Student: The target is an AraC family transcriptional regulator from Rhodococcus, possibly just one domain of it: MIEIVKRQAESFVGLTIPEGRPGRPGPGRELVDYTVERIRDRGISEVFVVYAASPPPRTFTVVVGYPCDSTDKMDPGDVLISVRSGYFARFCCEDESKPDALAETWSVADYASARGRIERAFTEDLEVHHPDGSVELFLSLH

The starting design is a 65-residue minibinder: SETLEWMEATREAIEEAKKALNYVNDKGIVMYVPDPESLIENLEDLLDYLIKRYEERLRRERRRR

The two are predicted to dock like this:
């Protein structure tokens, strides 16, 4: 059974990456990981990777940061992005430090979509990187 | 290559950031950008990182030849 959760509207502050492709190993994944580390270096323990999809859903604008709706607390060069309330399919990676673990979690999500078990909206998708090494994926649904 | 695609996307983002104080892309995604000059600096740092990764990849390929 795939877990469906409701998330309230949230704003995120952080560093933007102009284009990202979730779940694919390679330079794009490395850039996201590099940026997650930059956010952790600020003392942020729970880091969000927000993929804001463009139509077509082959590319995303990415913000790597944390929940915050206060412009007074933004570092220079940060952006603020707002995510609407909605329903998300949740997938979990127990330990991202294991080789290919996060990519496999994304593959499970892609397979669920390809088999029609979820209907992805491709509006906003989230990776939540927890301090214990687990990662939650939240994929926006119709 | 993927790295070249990301370098190009980052260069494009830099040029778009130079044009606007508030960034709303043509997909309707709204990002509030209170300090565009600092955003440009951050994007230039990302581009530097990508260039360094690309150059290291080329050096490894040449060593194997």
């Amino acid at each position: 059974m795939i877990e469906i959760v409701k998330r309230q509207a949230e704003s995120f502050v952080g560093l933007t990456i102009p284009e990202g492709r979730p779940g694919r190993p390679g330079p794009g994944r490395e850039l996201v990981d590099y940026t997650v580390e930059r956010i952790r270096d600020r003392g942020i323990s729970e880091v969000f990777v927000v993929y804001a999809a463009s139509p077509p859903p082959r590319t995303f604008t990415v913000v790597v940061g944390y929940p915050c709706d206060s412009t007074d607390k933004m570092d220079p060069g940060d952006v603020l992005i707002s995510v609407r309330s909605g329903y998300f399919a949740r997938f979990c990676c127990e330990d991202e430090s294991k080789p290919d673990a996060l990519a496999e979690t994304w593959s499970v999500a892609d397979y669920a979509s390809a088999r029609g078990r979820i209907e992805r909206a491709f509006t906003e998708d989230l990776e939540v990187h927890h301090p214990d090494g687990s990662v939650e994926l939240f994929l926006s649904l119709h | 290559s993927e790295t070249l695609e990301w370098m190009e996307a980052t260069r494009e983002a830099i040029e778009e950031a130079k044009k606007a104080l508030n960034y709303v892309n043509d997909k309707g995604i709204v990002m509030y950008v209170p300090d565009p000059e600092s955003l440009i600096e951050n994007l230039e740092d990302l581009l530097d990182y990508l260039i360094k990764r690309y150059e290291e990849r080329l050096r490894r390929e040449r060593r194997r030849r």

Where do they meet?

Tutor: The binder's two helices cover target P18 and a helical patch containing P27, G28, L31 and Y34. Its second strand pairs with the backbone of target L80 and lays side chains against A52, T61, V79 and I81 of the target. All structures and binding outcomes here are computed predictions, not measurements. Each design is compared with the baseline, the best design so far.

Student: Binder L39, in the second helix, rests on target V79. What does L39->H do?

Tutor: It is predicted to be tolerated, and the baseline stays. Histidine still meets target V79 and adds T16, suggesting room for a polar ring.

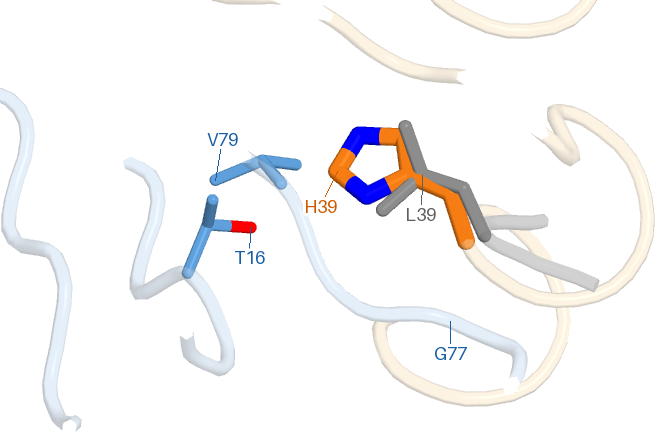
L39->H, with the old side chain gray, the new one orange, and target T16, G77 and V79 blue. The close-ups each come from a single predicted structure, whose polar contacts are dashed; the text counts only contacts that most of the models share.

Student: Binder D26, in the first strand, has no steady partner, while S38 in the second helix touches target P76. What about D26->I with S38->G?

Tutor: This design ranks better and becomes the baseline. I26 lies against target P18 and T61, with a backbone hydrogen bond to T61, while G38 makes little contact. Covering that patch with a nonpolar side chain may help, though neither replacement is tested alone.

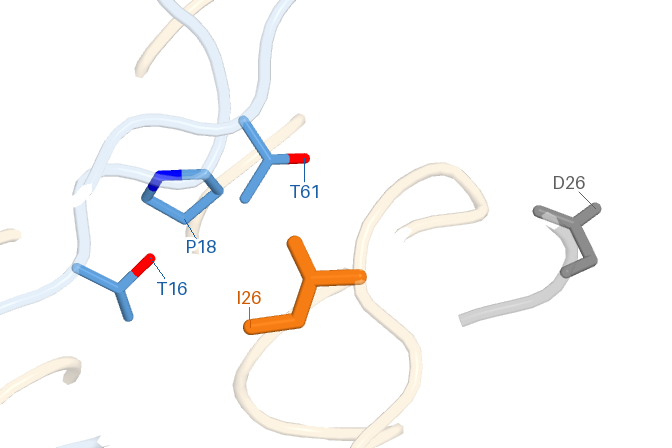
D26->I near target T16, P18 and T61, with the old binder laid onto the new pose.

Student: Binder Y32, in the second strand, touches target T71, M74 and L80, and binder loop residue D35 grazes target P76 and G77. How do Y32->N and D35->N fare?

Tutor: They rank about level and are not kept. N35 remains peripheral. N32 loses target T71 and M74 but retains the backbone hydrogen bond with L80, so strand pairing may matter more than the ring.

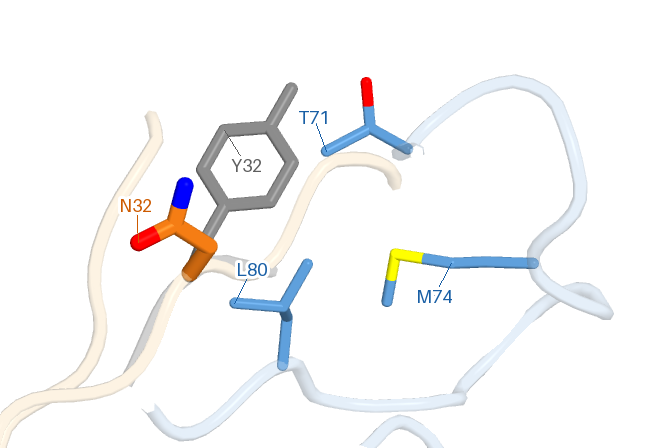
Y32->N beside target T71, M74 and L80.

Student: In the second helix, L39 meets target V79 and N42 hydrogen-bonds to the backbone of target G77. What follows from L39->Y with N42->Y?

Tutor: Little change in affinity is expected, so the baseline holds. Both tyrosines hydrogen-bond to target T16, but binder I26 loses its contacts, perhaps cancelling the benefit.

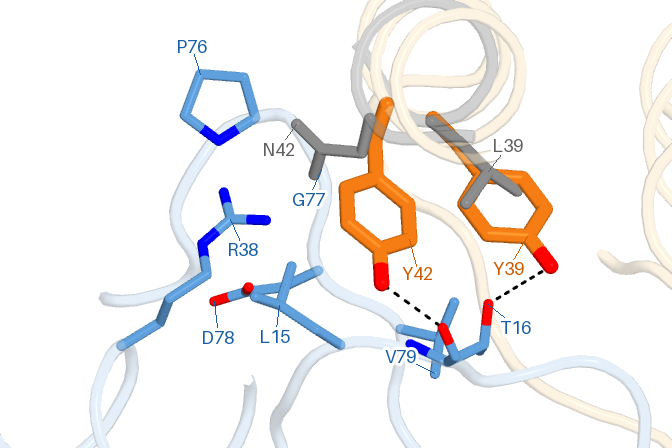
N42->Y and L39->Y among target L15, T16, G77 and V79.

Student: Further along that helix, Y49 leans on target L31. And Y49->F?

Tutor: The prediction is neutral, and tyrosine stays. Phenylalanine also reaches target L31, so the hydroxyl seems dispensable.

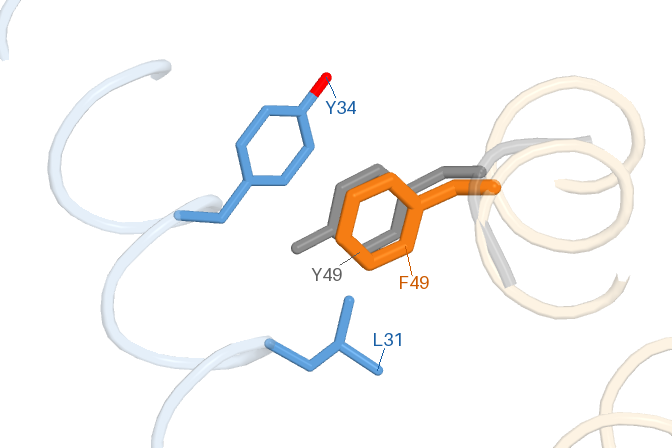
Y49->F beside target L31 and Y34.

Student: Binder L39 and L46 touch target V79 and L31 respectively, and binder R53 forms a salt bridge with target E30. What about L39->P, L46->K and R53->K together?

Tutor: That is a large predicted loss, and the design is dropped. No reliable bound arrangement emerges. Proline could disrupt the second helix, and lysine could bring charge to a nonpolar contact, but the effects cannot be separated.

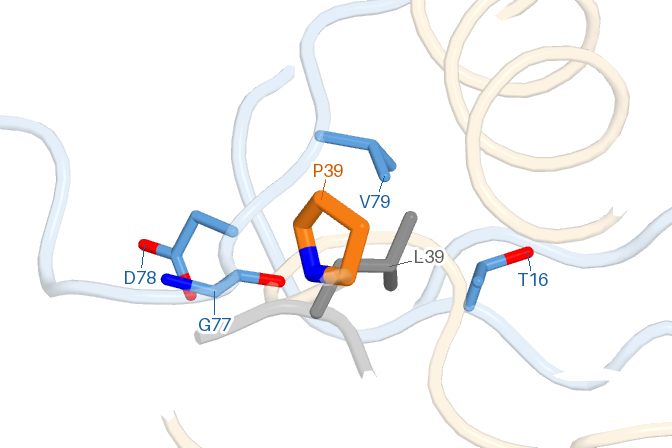
L39->P, laid onto the earlier design's pose, near target T16, G77, D78 and V79.

Student: W6, in the binder's first helix, touches target E19, G20, P27, G28 and L31, and hydrogen-bonds to the E19 backbone. What does W6->M do?

Tutor: It is expected to enhance affinity greatly and enters the baseline. M6 keeps target P27, G28 and L31, while binder E2 gains target R21 and a hydrogen bond to the G28 backbone. A slimmer, flexible side chain probably lets the helix settle more comfortably.

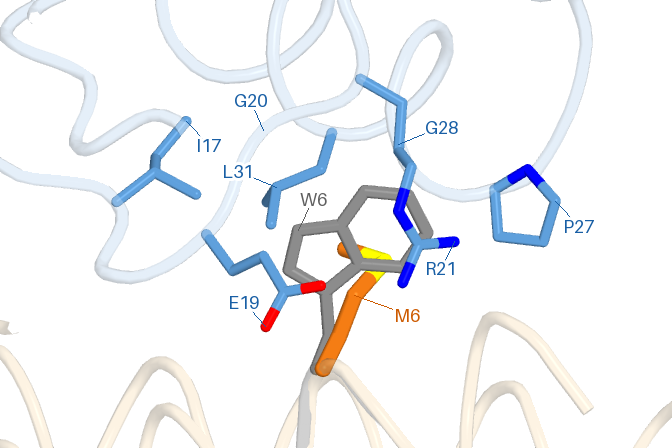
W6->M among target E19, G20, P27, G28 and L31.

Student: Binder E2 now contacts target R21, P27 and G28, and I29 in the second strand sits on target A52 and T61. How about E2->K with I29->M?

Tutor: The pair ranks far worse and is discarded. K2 puts positive charge near target R21. M29 adds target I81, but binder M31 loses target T61. Charge repulsion and disturbed strand packing are both plausible causes.

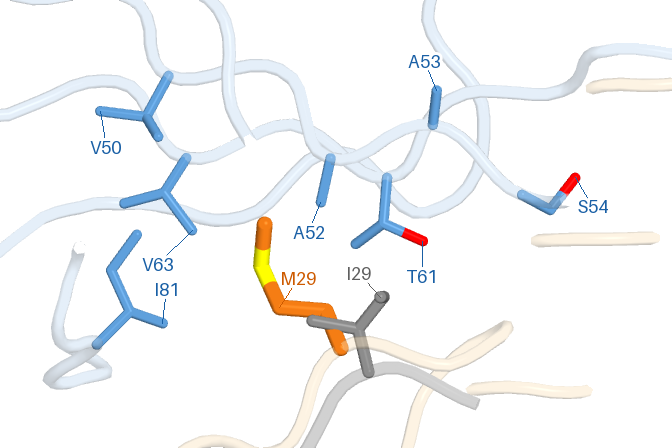
I29->M near target A52, T61 and I81.

Student: Suppose E2->D, beside target R21, comes with N42->H and Y49->H, whose present partners are target G77 and L31 respectively?

Tutor: The combination is predicted to be tolerated, without displacing the baseline. D2 forms salt bridges with target R21 and R24, H42 meets target L15 and the T16 backbone, and H49 touches target L31 and Y34. An acid seems to suit that basic target loop.

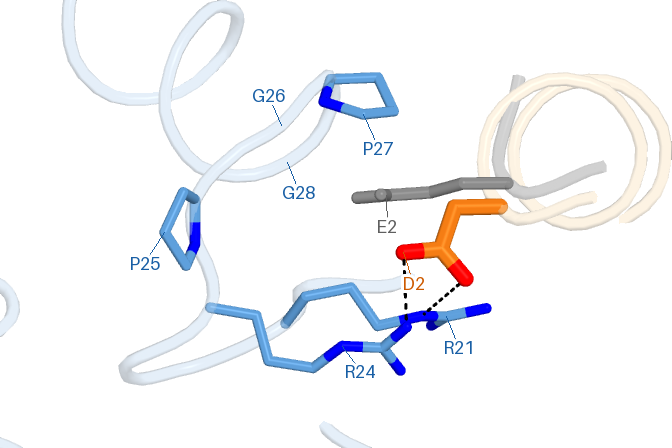
E2->D beside target R21, R24, P27 and G28.

Student: In the binder loop after the second strand, V33 skims target D78 and V79, and P34 rests on target M74. What of V33->D with P34->L?

Tutor: The ranking hardly moves, and neither is kept. D33 only brushes target D78, while L34 shifts to target T71. These positions appear permissive.

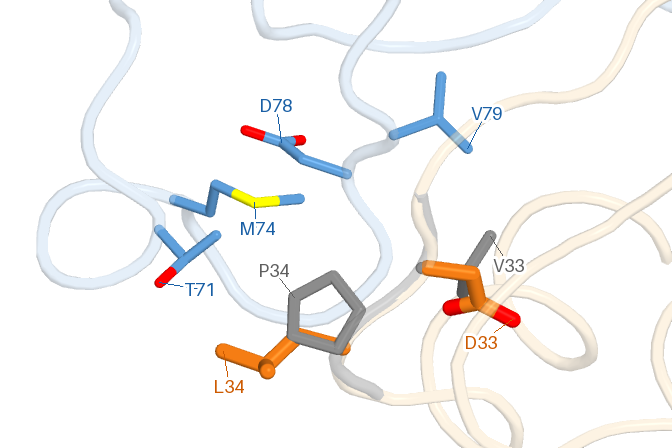
P34->L and V33->D near target T71, M74, D78 and V79.

Student: Back at binder Y49, against target L31, what does Y49->M do?

Tutor: Predicted binding is about the same, leaving the baseline in place. M49 meets target Y34 instead, and binder R53 loses its salt bridge with target E30, apparently at little net cost.

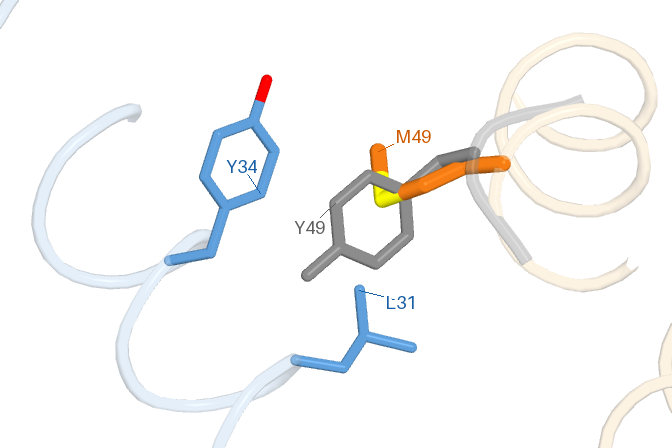
Y49->M beside target L31 and Y34.

Student: Target P18 is grazed by T10 of the binder's first helix and covered by L43 of the second. What happens with T10->D and L43->N?

Tutor: They are predicted to be severely damaging and are not retained. The binder has no dependable placement. Polar groups may be poorly accommodated around the target's nonpolar proline ring, or may destabilize the binder itself.

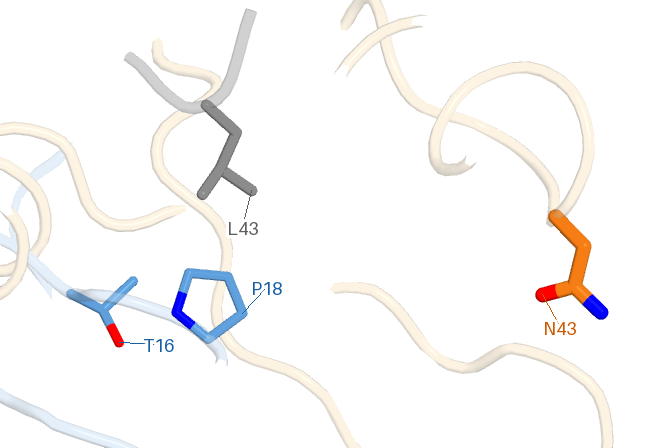
L43->N, laid onto the earlier design's pose, near target T16 and P18.

Student: Binder I26 lies on target P18 and T61, and binder N42 bonds to target G77. How does I26->V with N42->H compare?

Tutor: It ranks worse, so the baseline stands. V26 keeps the same partners, and H42 moves to target L15 and T16. The contacts alone do not explain the loss, though valine may fill the space less well.

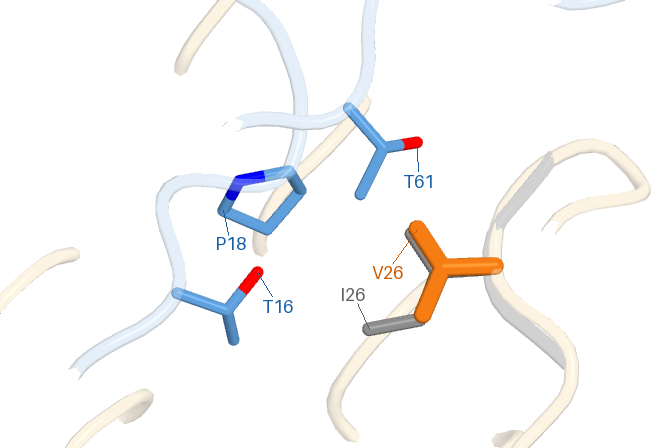
I26->V beside target T16, P18 and T61.

Student: Binder T10 is at the edge of target P18, and M31 in the second strand covers target T61, V79 and I81. What about T10->V with M31->E?

Tutor: This design is expected to reduce affinity sharply and is set aside. V10 settles on target P18. E31 hydrogen-bonds to target T16 and keeps V79, but gives up T61 and I81. Burying a charge on this largely nonpolar surface is a likely cost, though it is not isolated.

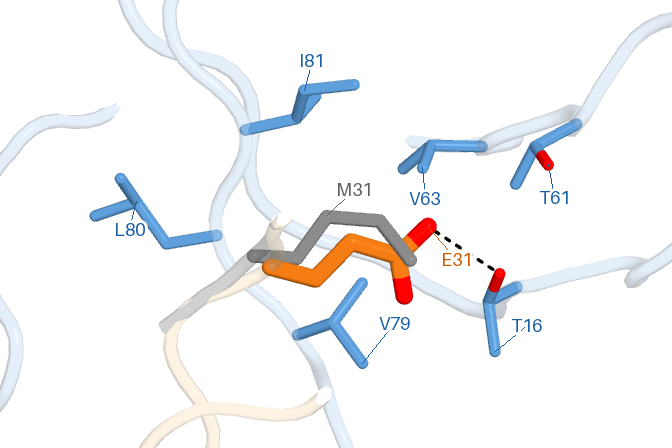
M31->E among target T16, T61, V79 and I81.

Student: And N42->H alone, replacing the asparagine that bonds to target G77?

Tutor: It ranks level with the baseline, which stays. H42 touches target L15 and hydrogen-bonds to the T16 backbone, apparently an even trade. That points to valine as the liability when I26->V accompanies it.

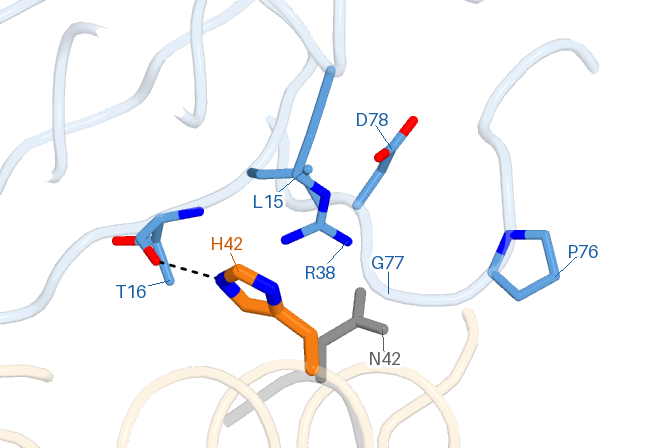
N42->H near target L15, T16 and G77.

Student: In the second helix, L50 lightly contacts target L31, and R57 forms a salt bridge with target E30. What do L50->W and R57->Y bring?

Tutor: Neither a predicted gain nor a loss, so they are not carried forward. W50 spreads over target P27, G28 and L31, but binder M6 loses the latter two and Y57 finds no steady partner. The changes may offset each other.

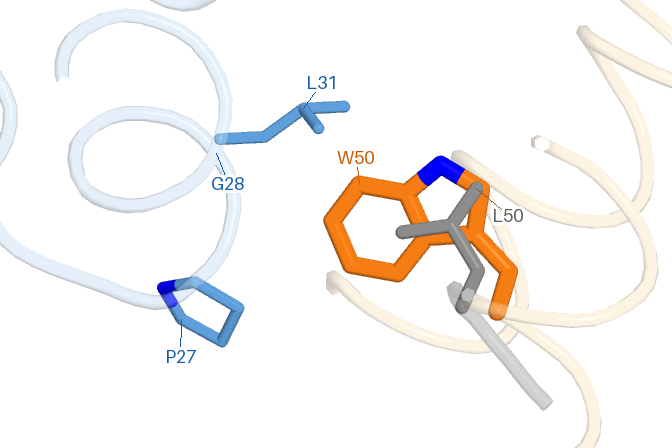
L50->W beside target P27, G28 and L31.

Student: Binder P34, N42 and Y49 contact target M74, G77 and L31 respectively. What if P34->G, N42->H and Y49->M are combined?

Tutor: Together they are predicted to improve binding, and all enter the baseline. G34 makes little contact, H42 engages target L15 and T16, and M49 spans target L31 and Y34. Binder K27 also gains a backbone hydrogen bond to target S54. Since N42->H and Y49->M are each neutral alone, the benefit may come from a more flexible loop or from the combination.

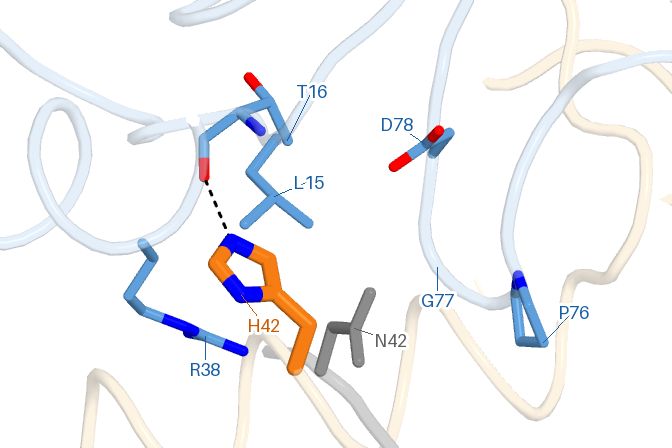
N42->H among target L15, T16, R38 and G77.

Student: In the first helix, T3 brushes target P27 and A13 sits on target P18. How do T3->W and A13->I fare?

Tutor: They are predicted to impair binding and are left out. W3 reaches target P27 and E30, and I13 keeps target P18, but binder E2 and M6 lose their hold on target G28. The added bulk may nudge the helix out of position.

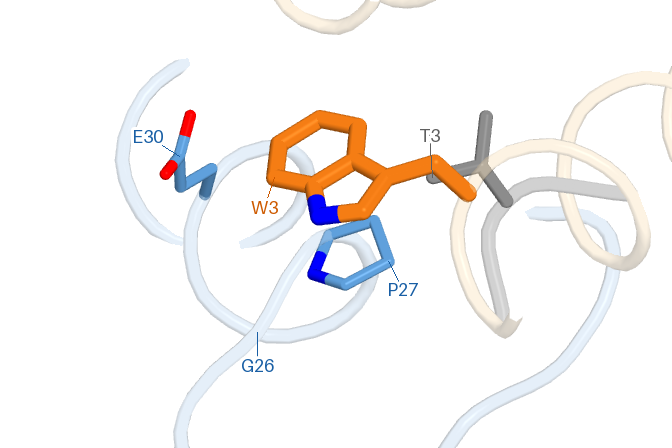
T3->W near target G26, P27 and E30.

Student: Binder I29 rests on target A52 and T61. What does I29->D do?

Tutor: It gives a predicted loss, so isoleucine stays. D29 hydrogen-bonds to target T61 but leaves A52, and binder I26 loses its packing against target T61. The polar bond probably cannot repay the lost nonpolar contact.

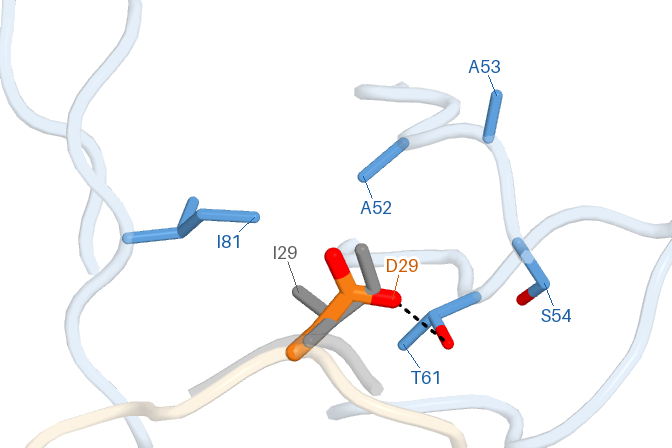
I29->D beside target A52, T61 and I81.

Student: Which design ranks best overall?

Tutor: The one carrying W6->M, D26->I, P34->G, S38->G, N42->H and Y49->M. It ranks far better than the start, and its interface is predicted with confidence.

Its sequence is: SETLEMMEATREAIEEAKKALNYVNIKGIVMYVGDPEGLIEHLEDLLDMLIKRYEERLRRERRRR

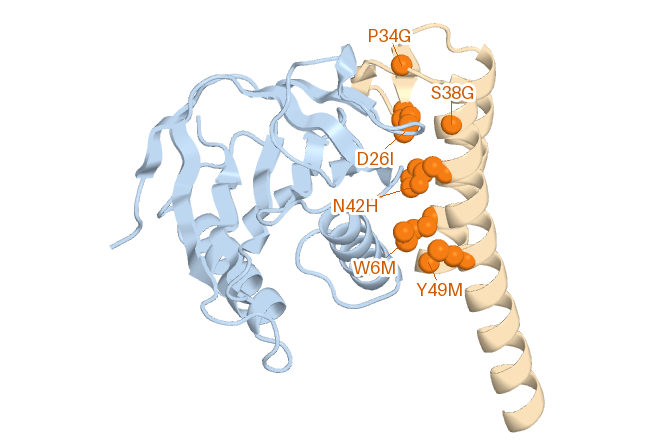
The whole final complex, with the target pale blue, the binder pale orange, and side chains that differ from the start as orange spheres.

Student: What does this target want from a binder?

Tutor: The predictions favor well-fitted nonpolar side chains. The clearest case is binder position 6, where methionine outranks tryptophan against target P27, G28 and L31. They also favor isoleucine at binder 26 and 29 and methionine at 31, covering target P18, A52, T61, V79 and I81, beside the backbone pairing of binder 32 with target L80. Leucines at binder 43 and 46 and an acid at 2, near target R21, look worth keeping, though the evidence there, as at 31, comes from combined replacements.

Binder positions 34, 39, 42 and 49 accept varied side chains, with G34, H42 and M49 favored together. The predictions argue against charged or polar groups at the central nonpolar contacts and, less certainly, against positive charge near target R21, proline within the binder's second helix, and extra bulk along its first.